Designing a minibinder against Thermococcus UPF0235 protein GQS_01780

A surface that mixes charged and aromatic side chains poses a chemical problem: a binder must cover the rings while compensating any polar group it takes away from water. The target, UPF0235 protein GQS_01780 from Thermococcus, presents such a surface to an 82-residue helical minibinder.

Target sequence: MSAKFLKETKDGTLLLVYVQPKAKKNEIEGIDEWRGRLKVKIKAPPVEGKANKELVKFLSKLLGAEVELVRGETSREKDLLVRGLRVEEVKEKLEGTLLRT

Starting binder: SNSLVNRLLQRFLREMETSGDDDALMERLYEQYAKGMSADELERQTQAAMRENAGNPDALMFLRFLQMKVDQQRAAKAAGGQ

Modelled complex:
Amino acid sequence: MSAKFLKETKDGTLLLVYVQPKAKKNEIEGIDEWRGRLKVKIKAPPVEGKANKELVKFLSKLLGAEVELVRGETSREKDLLVRGLRVEEVKEKLEGTLLRT
Amino acid sequence: SNSLVNRLLQRFLREMETSGDDDALMERLYEQYAKGMSADELERQTQAAMRENAGNPDALMFLRFLQMKVDQQRAAKAAGGQ
Repeated sequence: MSAKFLKETKDGTLLLVYVQPKAKKNEIEGIDEWRGRLKVKIKAPPVEGKANKELVKFLSKLLGAEVELVRGETSREKDLLVRGLRVEEVKEKLEGTLLRT
Repeated sequence: SNSLVNRLLQRFLREMETSGDDDALMERLYEQYAKGMSADELERQTQAAMRENAGNPDALMFLRFLQMKVDQQRAAKAAGGQ
């Protein structure tokens, strides 16, 4: 998996996402190559505060780690810090989710 | 400005409030109104609009989408012109 949407930091992994609100369910749709971001659908209205909280909650549960929005509070394109996980660990968790059927 | 890209941007910003799929909306606007433009003119208008909208992340998202379309048009022309 090419992981241009994941970057190493001293505090964990920076995860770059694009968020589509108003979805029917929370899900990782896949890698958005032209944005270089993970596309995430969120079941929440496009009111930024609600979609942000739901996004953080969804990813924290999925990754088993603390997730913090660090950039893009009012944008569909968001940067999140996944604390305490290295890029390889985040990759493994995302691949397990995308491969699980 | 009265450019086509500025008019499309205003339409995108208005319609994204009710859209459940921003990518489908951007593709439709491009296909219906912008794909007939030359890559050079589309880029000129897009870059001008980027400067005018630097403080609006949603506007910049649409404008970066248009720049990606410019890059795709140029890549396809370069491949076909060889």

The target site includes aromatic Y18 and W34, basic K22, R35, K39 and R76, acidic D32 and E77, and polar Q20 and S75. Each trial makes one or more substitutions in the parent, the best binder so far, and is compared with it. All structures and outcomes are computed by a predictive model, not measured in an assay.

Trial 1. G20T has a positive predicted effect. The loop glycine makes a backbone hydrogen bond to target Q20, whereas threonine only grazes target Q20, P21 and K22. Nearby, binder D22 gains packing against that glutamine, so the branched threonine may help by shaping the loop. This variant becomes the parent.

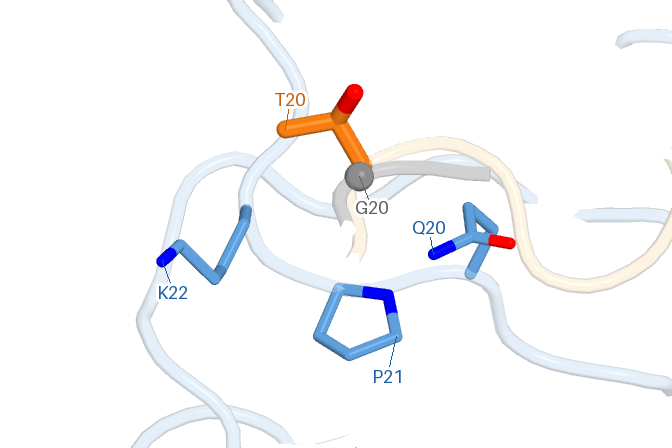
G20T, with the old side chain in gray, the new one in orange, and target Q20, P21 and K22 in blue. Only one of the repeated predictions is pictured each time, with dashes for its possible hydrogen bonds; the text goes by what most predictions agree on, which may be fewer bonds.

Trial 2. For F65Q, the predicted effect is negative. The phenylalanine, in helix 4, rests against target W34, and the glutamine variant cannot be placed reliably on the target. A polar amide is probably a poorer partner for the broad indole ring.

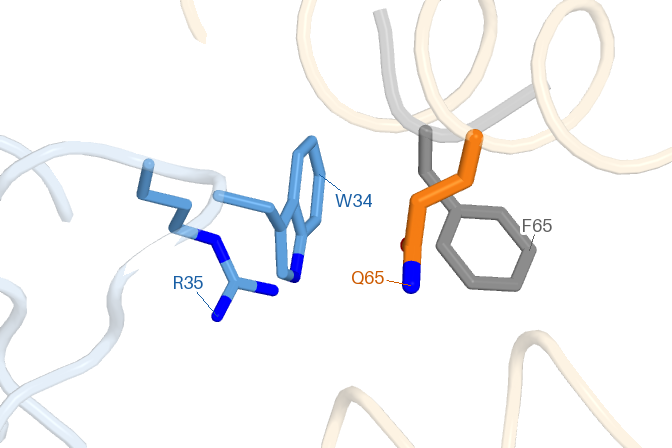
F65Q beside target W34 and R35.

Trial 3. D23N gives a strongly negative predicted effect. In helix 2, the aspartate forms salt bridges with target R35 and K39, despite lying near target D32. Asparagine has nearly the same shape but yields no dependable complex, which suggests that the charge itself matters.

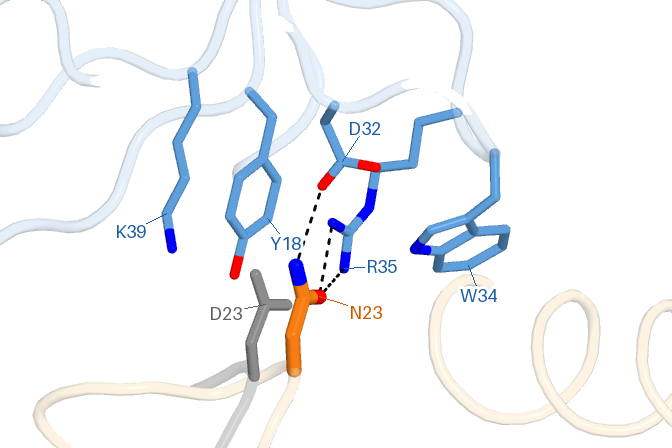
D23N among target Y18, D32, W34, R35 and K39.

Trial 4. The predicted effect of D21T is strongly negative. This loop aspartate only brushes target Q20 and K39, yet with threonine the binder's placement becomes uncertain. Such light contacts do not explain so large a loss.

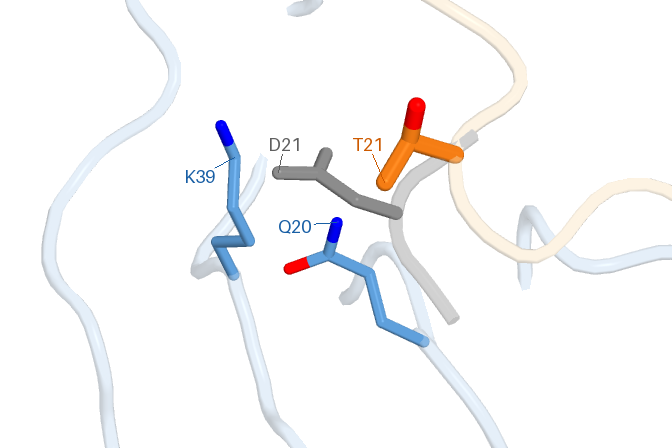
D21T near target Q20 and K39.

Trial 5. T18G+T20G is negative in its predicted effect. Binder T18, in helix 1, lightly touches target K22, as does T20 in the following loop, and the variant has no clear binding geometry. Two glycines may loosen this segment, although undoing the substitution from trial 1 could be explanation enough.

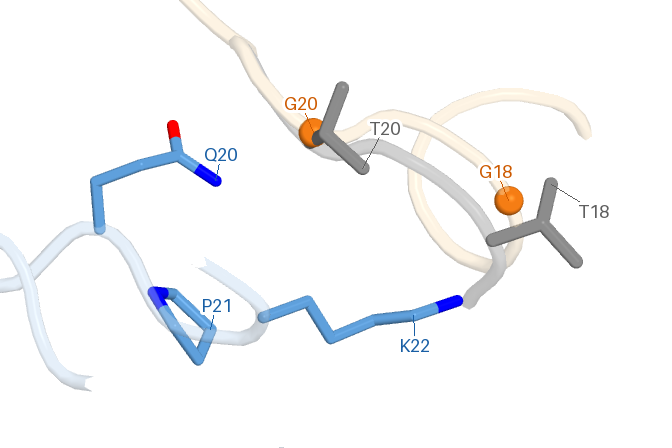
T18G+T20G with target Q20, P21 and K22.

Trial 6. With D23E+D58E, the predicted effect is strongly negative. In the parent, D23 pairs with target R35 and K39, while D58 in helix 4 hydrogen-bonds to the backbone of target R76. The glutamates keep both charges, but no reliable arrangement emerges. Their extra length may be at fault, at either position or both.

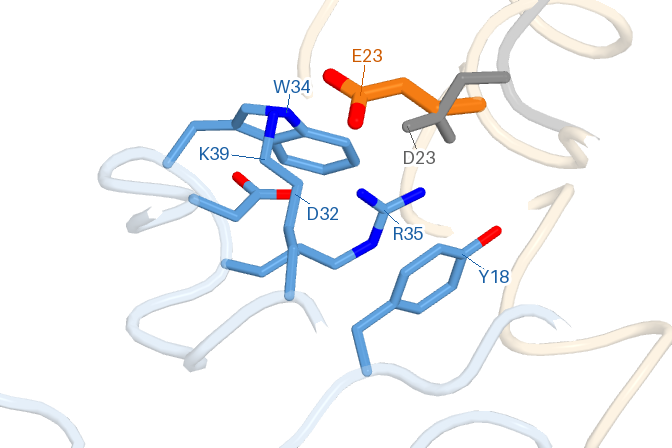
The D23E substitution with target D32, R35, K39 and their neighbours.

Trial 7. M68W produces a negative predicted effect. Methionine in helix 4 lies against target W34, and tryptophan leaves the complex poorly defined. A bulky, rigid ring may not fit where a flexible chain does.

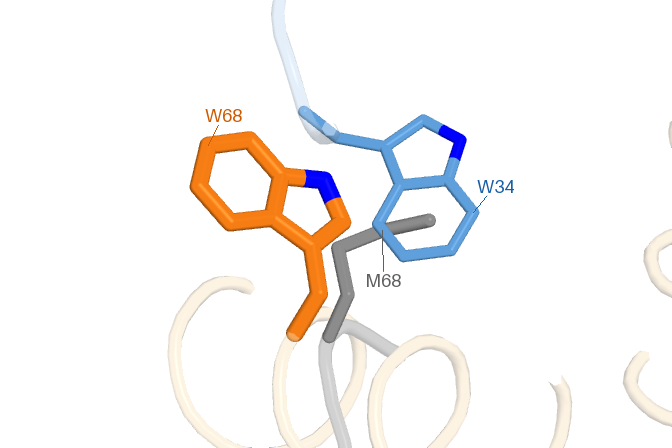
M68W next to target W34.

Trial 8. For D22P, the predicted effect is large and negative. From helix 2, the aspartate makes a hydrogen bond to target Y18, a salt bridge to target R76, and both packing and a backbone hydrogen bond with target Q20. Proline lacks the carboxylate and the backbone NH, which plausibly explains why the variant finds no convincing placement.

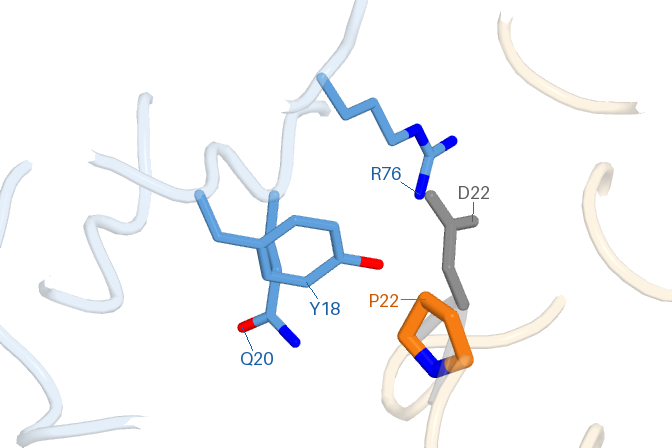
D22P among target Y18, Q20 and R76.

Trial 9. M26L+M61L has a strongly positive predicted effect. In helix 2, position 26 trades packing on target W34 for a glancing contact with target R35. In helix 4, position 61 keeps target Y18 and exchanges target R35 for R76 and E77. Binder D22 gains packing on target Y18 and another hydrogen bond to target Q20, while binder D58 loses its bond to the target backbone. The leucines may seat D22 better, but neither can be credited alone. Both are carried forward.

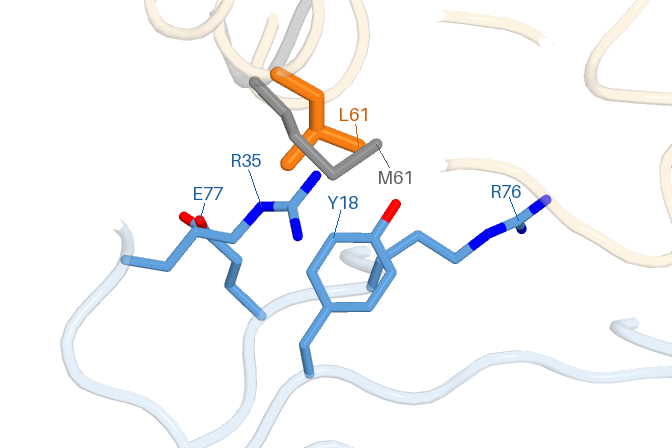
The M61L substitution with target Y18, R35, R76 and E77.

Trial 10. The predicted effect of S19Y is strongly negative. The loop serine's backbone hydrogen bond to target Q20 gives way to a faint contact, and binder M16 loses its backbone bond to target R76. Binder T20 gains a backbone bond to target Q20, and binder D21 a salt bridge to target K39, but these evidently do not compensate. The large ring may force the loop to rearrange.

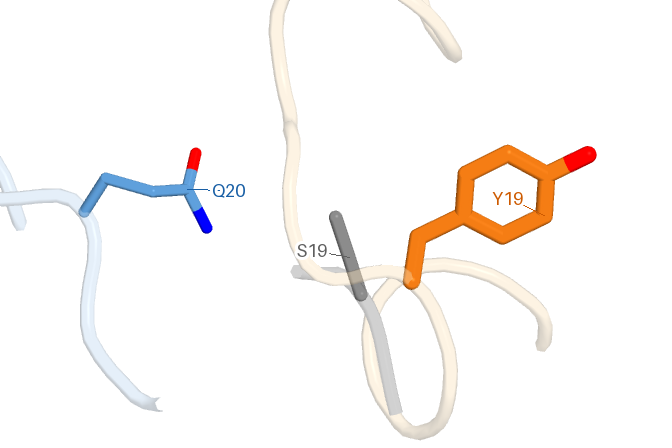
S19Y beside target Q20.

Trial 11. L61D brings a positive predicted effect. Leucine's packing against target Y18, R76 and E77 is replaced by packing and a salt bridge with target R35. Binder L26 now reaches target W34, and binder D58 recovers its bond to the backbone of target R76. These gains appear to outweigh the like charge of nearby target E77, and the variant becomes the parent.

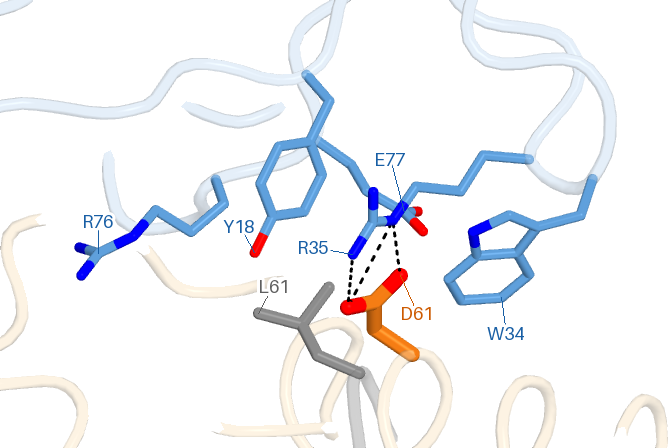
L61D among target Y18, W34, R35, R76 and E77.

Trial 12. With F65V, the predicted effect is strongly negative. Valine still meets target W34, but binder L26 loses contact with that ring. Together with trial 2, this suggests that position 65 needs a side chain that is large as well as nonpolar.

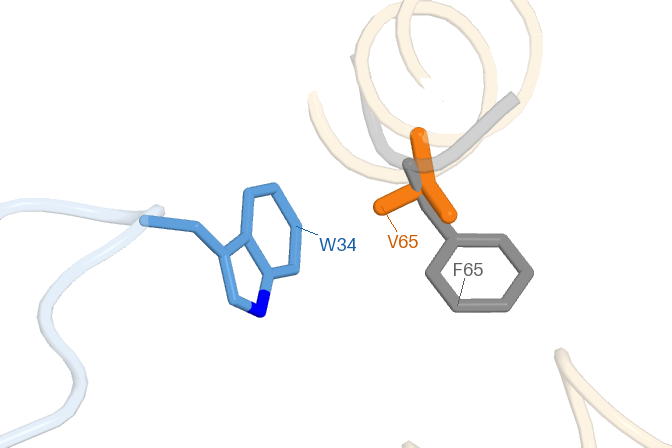
F65V next to target W34.

Trial 13. L26V has a negative predicted effect. Leucine lies against target W34, whereas valine makes no lasting contact with the target. The shorter side chain probably cannot span the gap.

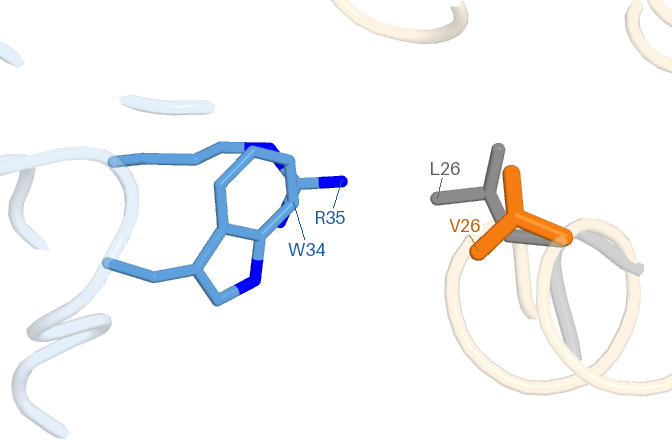
L26V near target W34 and R35.

Trial 14. For P57E+D61T, the predicted effect is strongly negative. Proline in helix 4 sits against target S75, while glutamate only skims target R71, G72, S75 and E77. Threonine at 61 hydrogen-bonds to target R35 and E77 but gives up the salt bridge. Either the lost packing or the lost ion pair could be responsible.

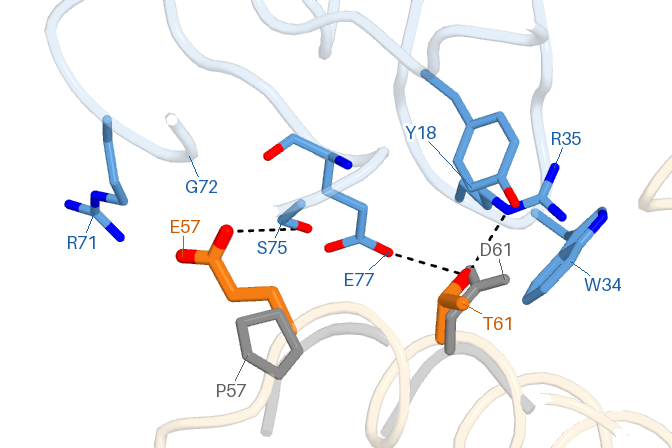
P57E+D61T with target residues including R35, R71, G72, S75 and E77.

Trial 15. T20D is essentially neutral in its predicted effect. Threonine in the current parent packs against target K22. Aspartate makes only slight contact with target Q20, P21 and K22, forming no salt bridge, and binder D22 loses one hydrogen bond to the glutamine. The position seems to tolerate either side chain, and the parent keeps T20.

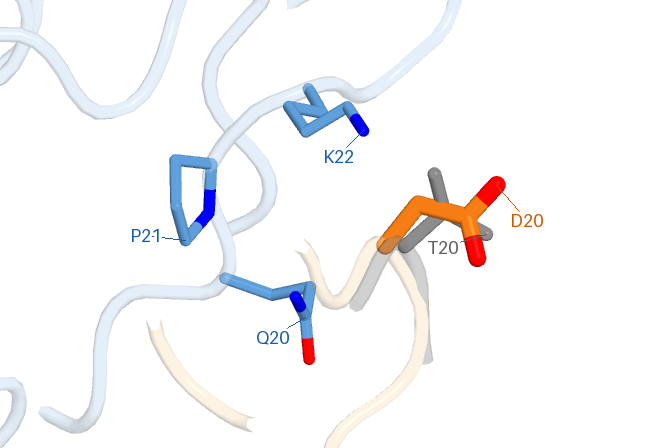
T20D beside target Q20, P21 and K22.

Trial 16. D21I+D23E gives a strongly negative predicted effect. The parent's D21 lies at the fringe of target Q20 and K39, and its D23 bridges target R35 and K39. The variant's contacts are too uncertain to interpret. As in trial 6, D23E accompanies a large loss, but neither trial isolates it.

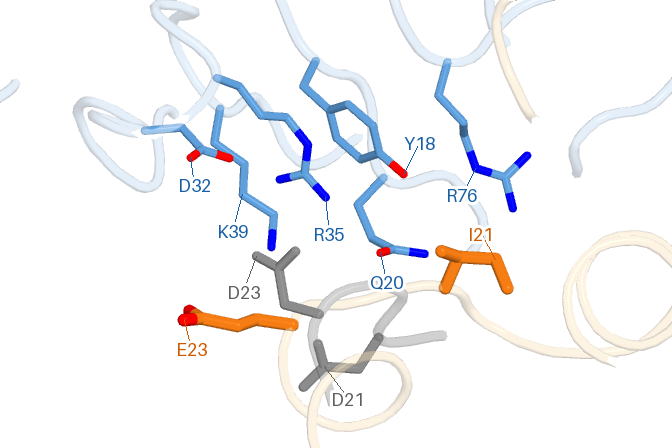
D21I+D23E laid onto the parent's pose, with target residues including Q20, D32, R35 and K39.

Trial 17. The predicted effect of D58R is large and negative. Aspartate packs against target S75 and accepts a hydrogen bond from the backbone of target R76. Arginine loses both contacts and brings a positive charge near that same target arginine, probably causing repulsion. Binder L26 and D61 also lose their packing on target W34 and R35, respectively.

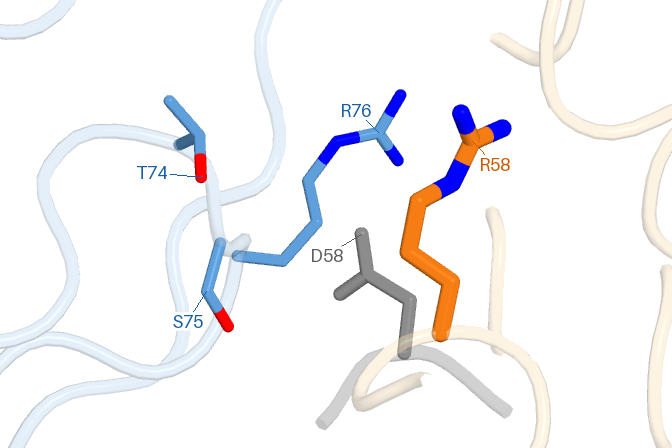
D58R with target T74, S75 and R76.

Trial 18. T18W has a roughly neutral predicted effect. A backbone hydrogen bond to target K22 gives way to a marginal contact, suggesting that this bond contributes little and that the position has room for bulk. The parent retains T18.

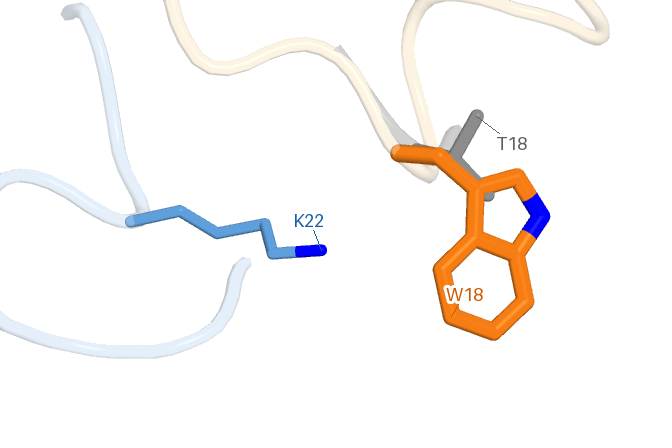
T18W near target K22.

Trial 19. With M16F+D21N, the predicted effect is strongly negative. In helix 1, phenylalanine preserves methionine's packing and backbone bond with target R76. Asparagine still grazes target Q20 but no longer target K39. Binder D22 gains packing on target R76, while binder D58 loses its bond to that residue and binder D61 its packing on target R35. Trial 4 casts suspicion on the loss of D21, though M16F may also contribute.

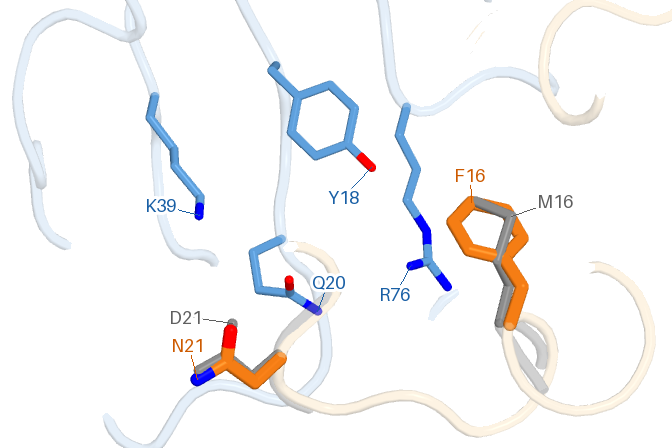
M16F+D21N among target Y18, Q20, K39 and R76.

The best design overall is the variant from trial 11. Relative to the start it carries G20T+M26L+M61D, with a strongly positive predicted effect and a confidently modelled interface.

Final binder: SNSLVNRLLQRFLREMETSTDDDALLERLYEQYAKGMSADELERQTQAAMRENAGNPDALDFLRFLQMKVDQQRAAKAAGGQ

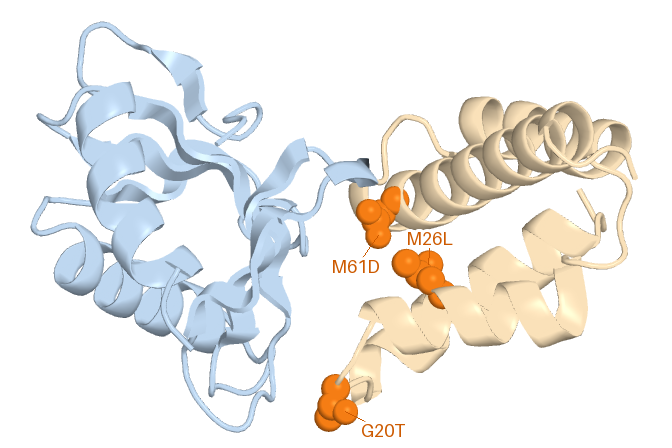
The whole final complex, with the target in pale blue, the binder in pale orange and the side chains that differ from the start as orange spheres.

For this target, the predictions favor short acidic side chains at specific binder positions. D22 engages target Y18, Q20 and R76, and D23 pairs with target R35 and K39. D58 bonds to the backbone of target R76, and D61 adds a salt bridge to target R35. Aspartate also appears preferred at 21, although its contacts do not show why.

Around target W34, the predictions favor a fitted nonpolar group of binder residues: leucine's reach at 26, a large ring at 65 and flexible methionine at 68. Binder M16, P57 and R64 complete the interface at target R76, S75 and E77, respectively, though none is tested alone. In the binder's loop, serine is favored over tyrosine at 19, and threonine or aspartate over glycine at 20, while nearby position 18 tolerates tryptophan.

The predictions disfavor proline at 22, loss of charge at 21 or 23, a positive charge at 58, and smaller side chains at 26 or 65. They also argue against extra bulk at 68 and, less certainly, against lengthening the aspartates at 23 and 58.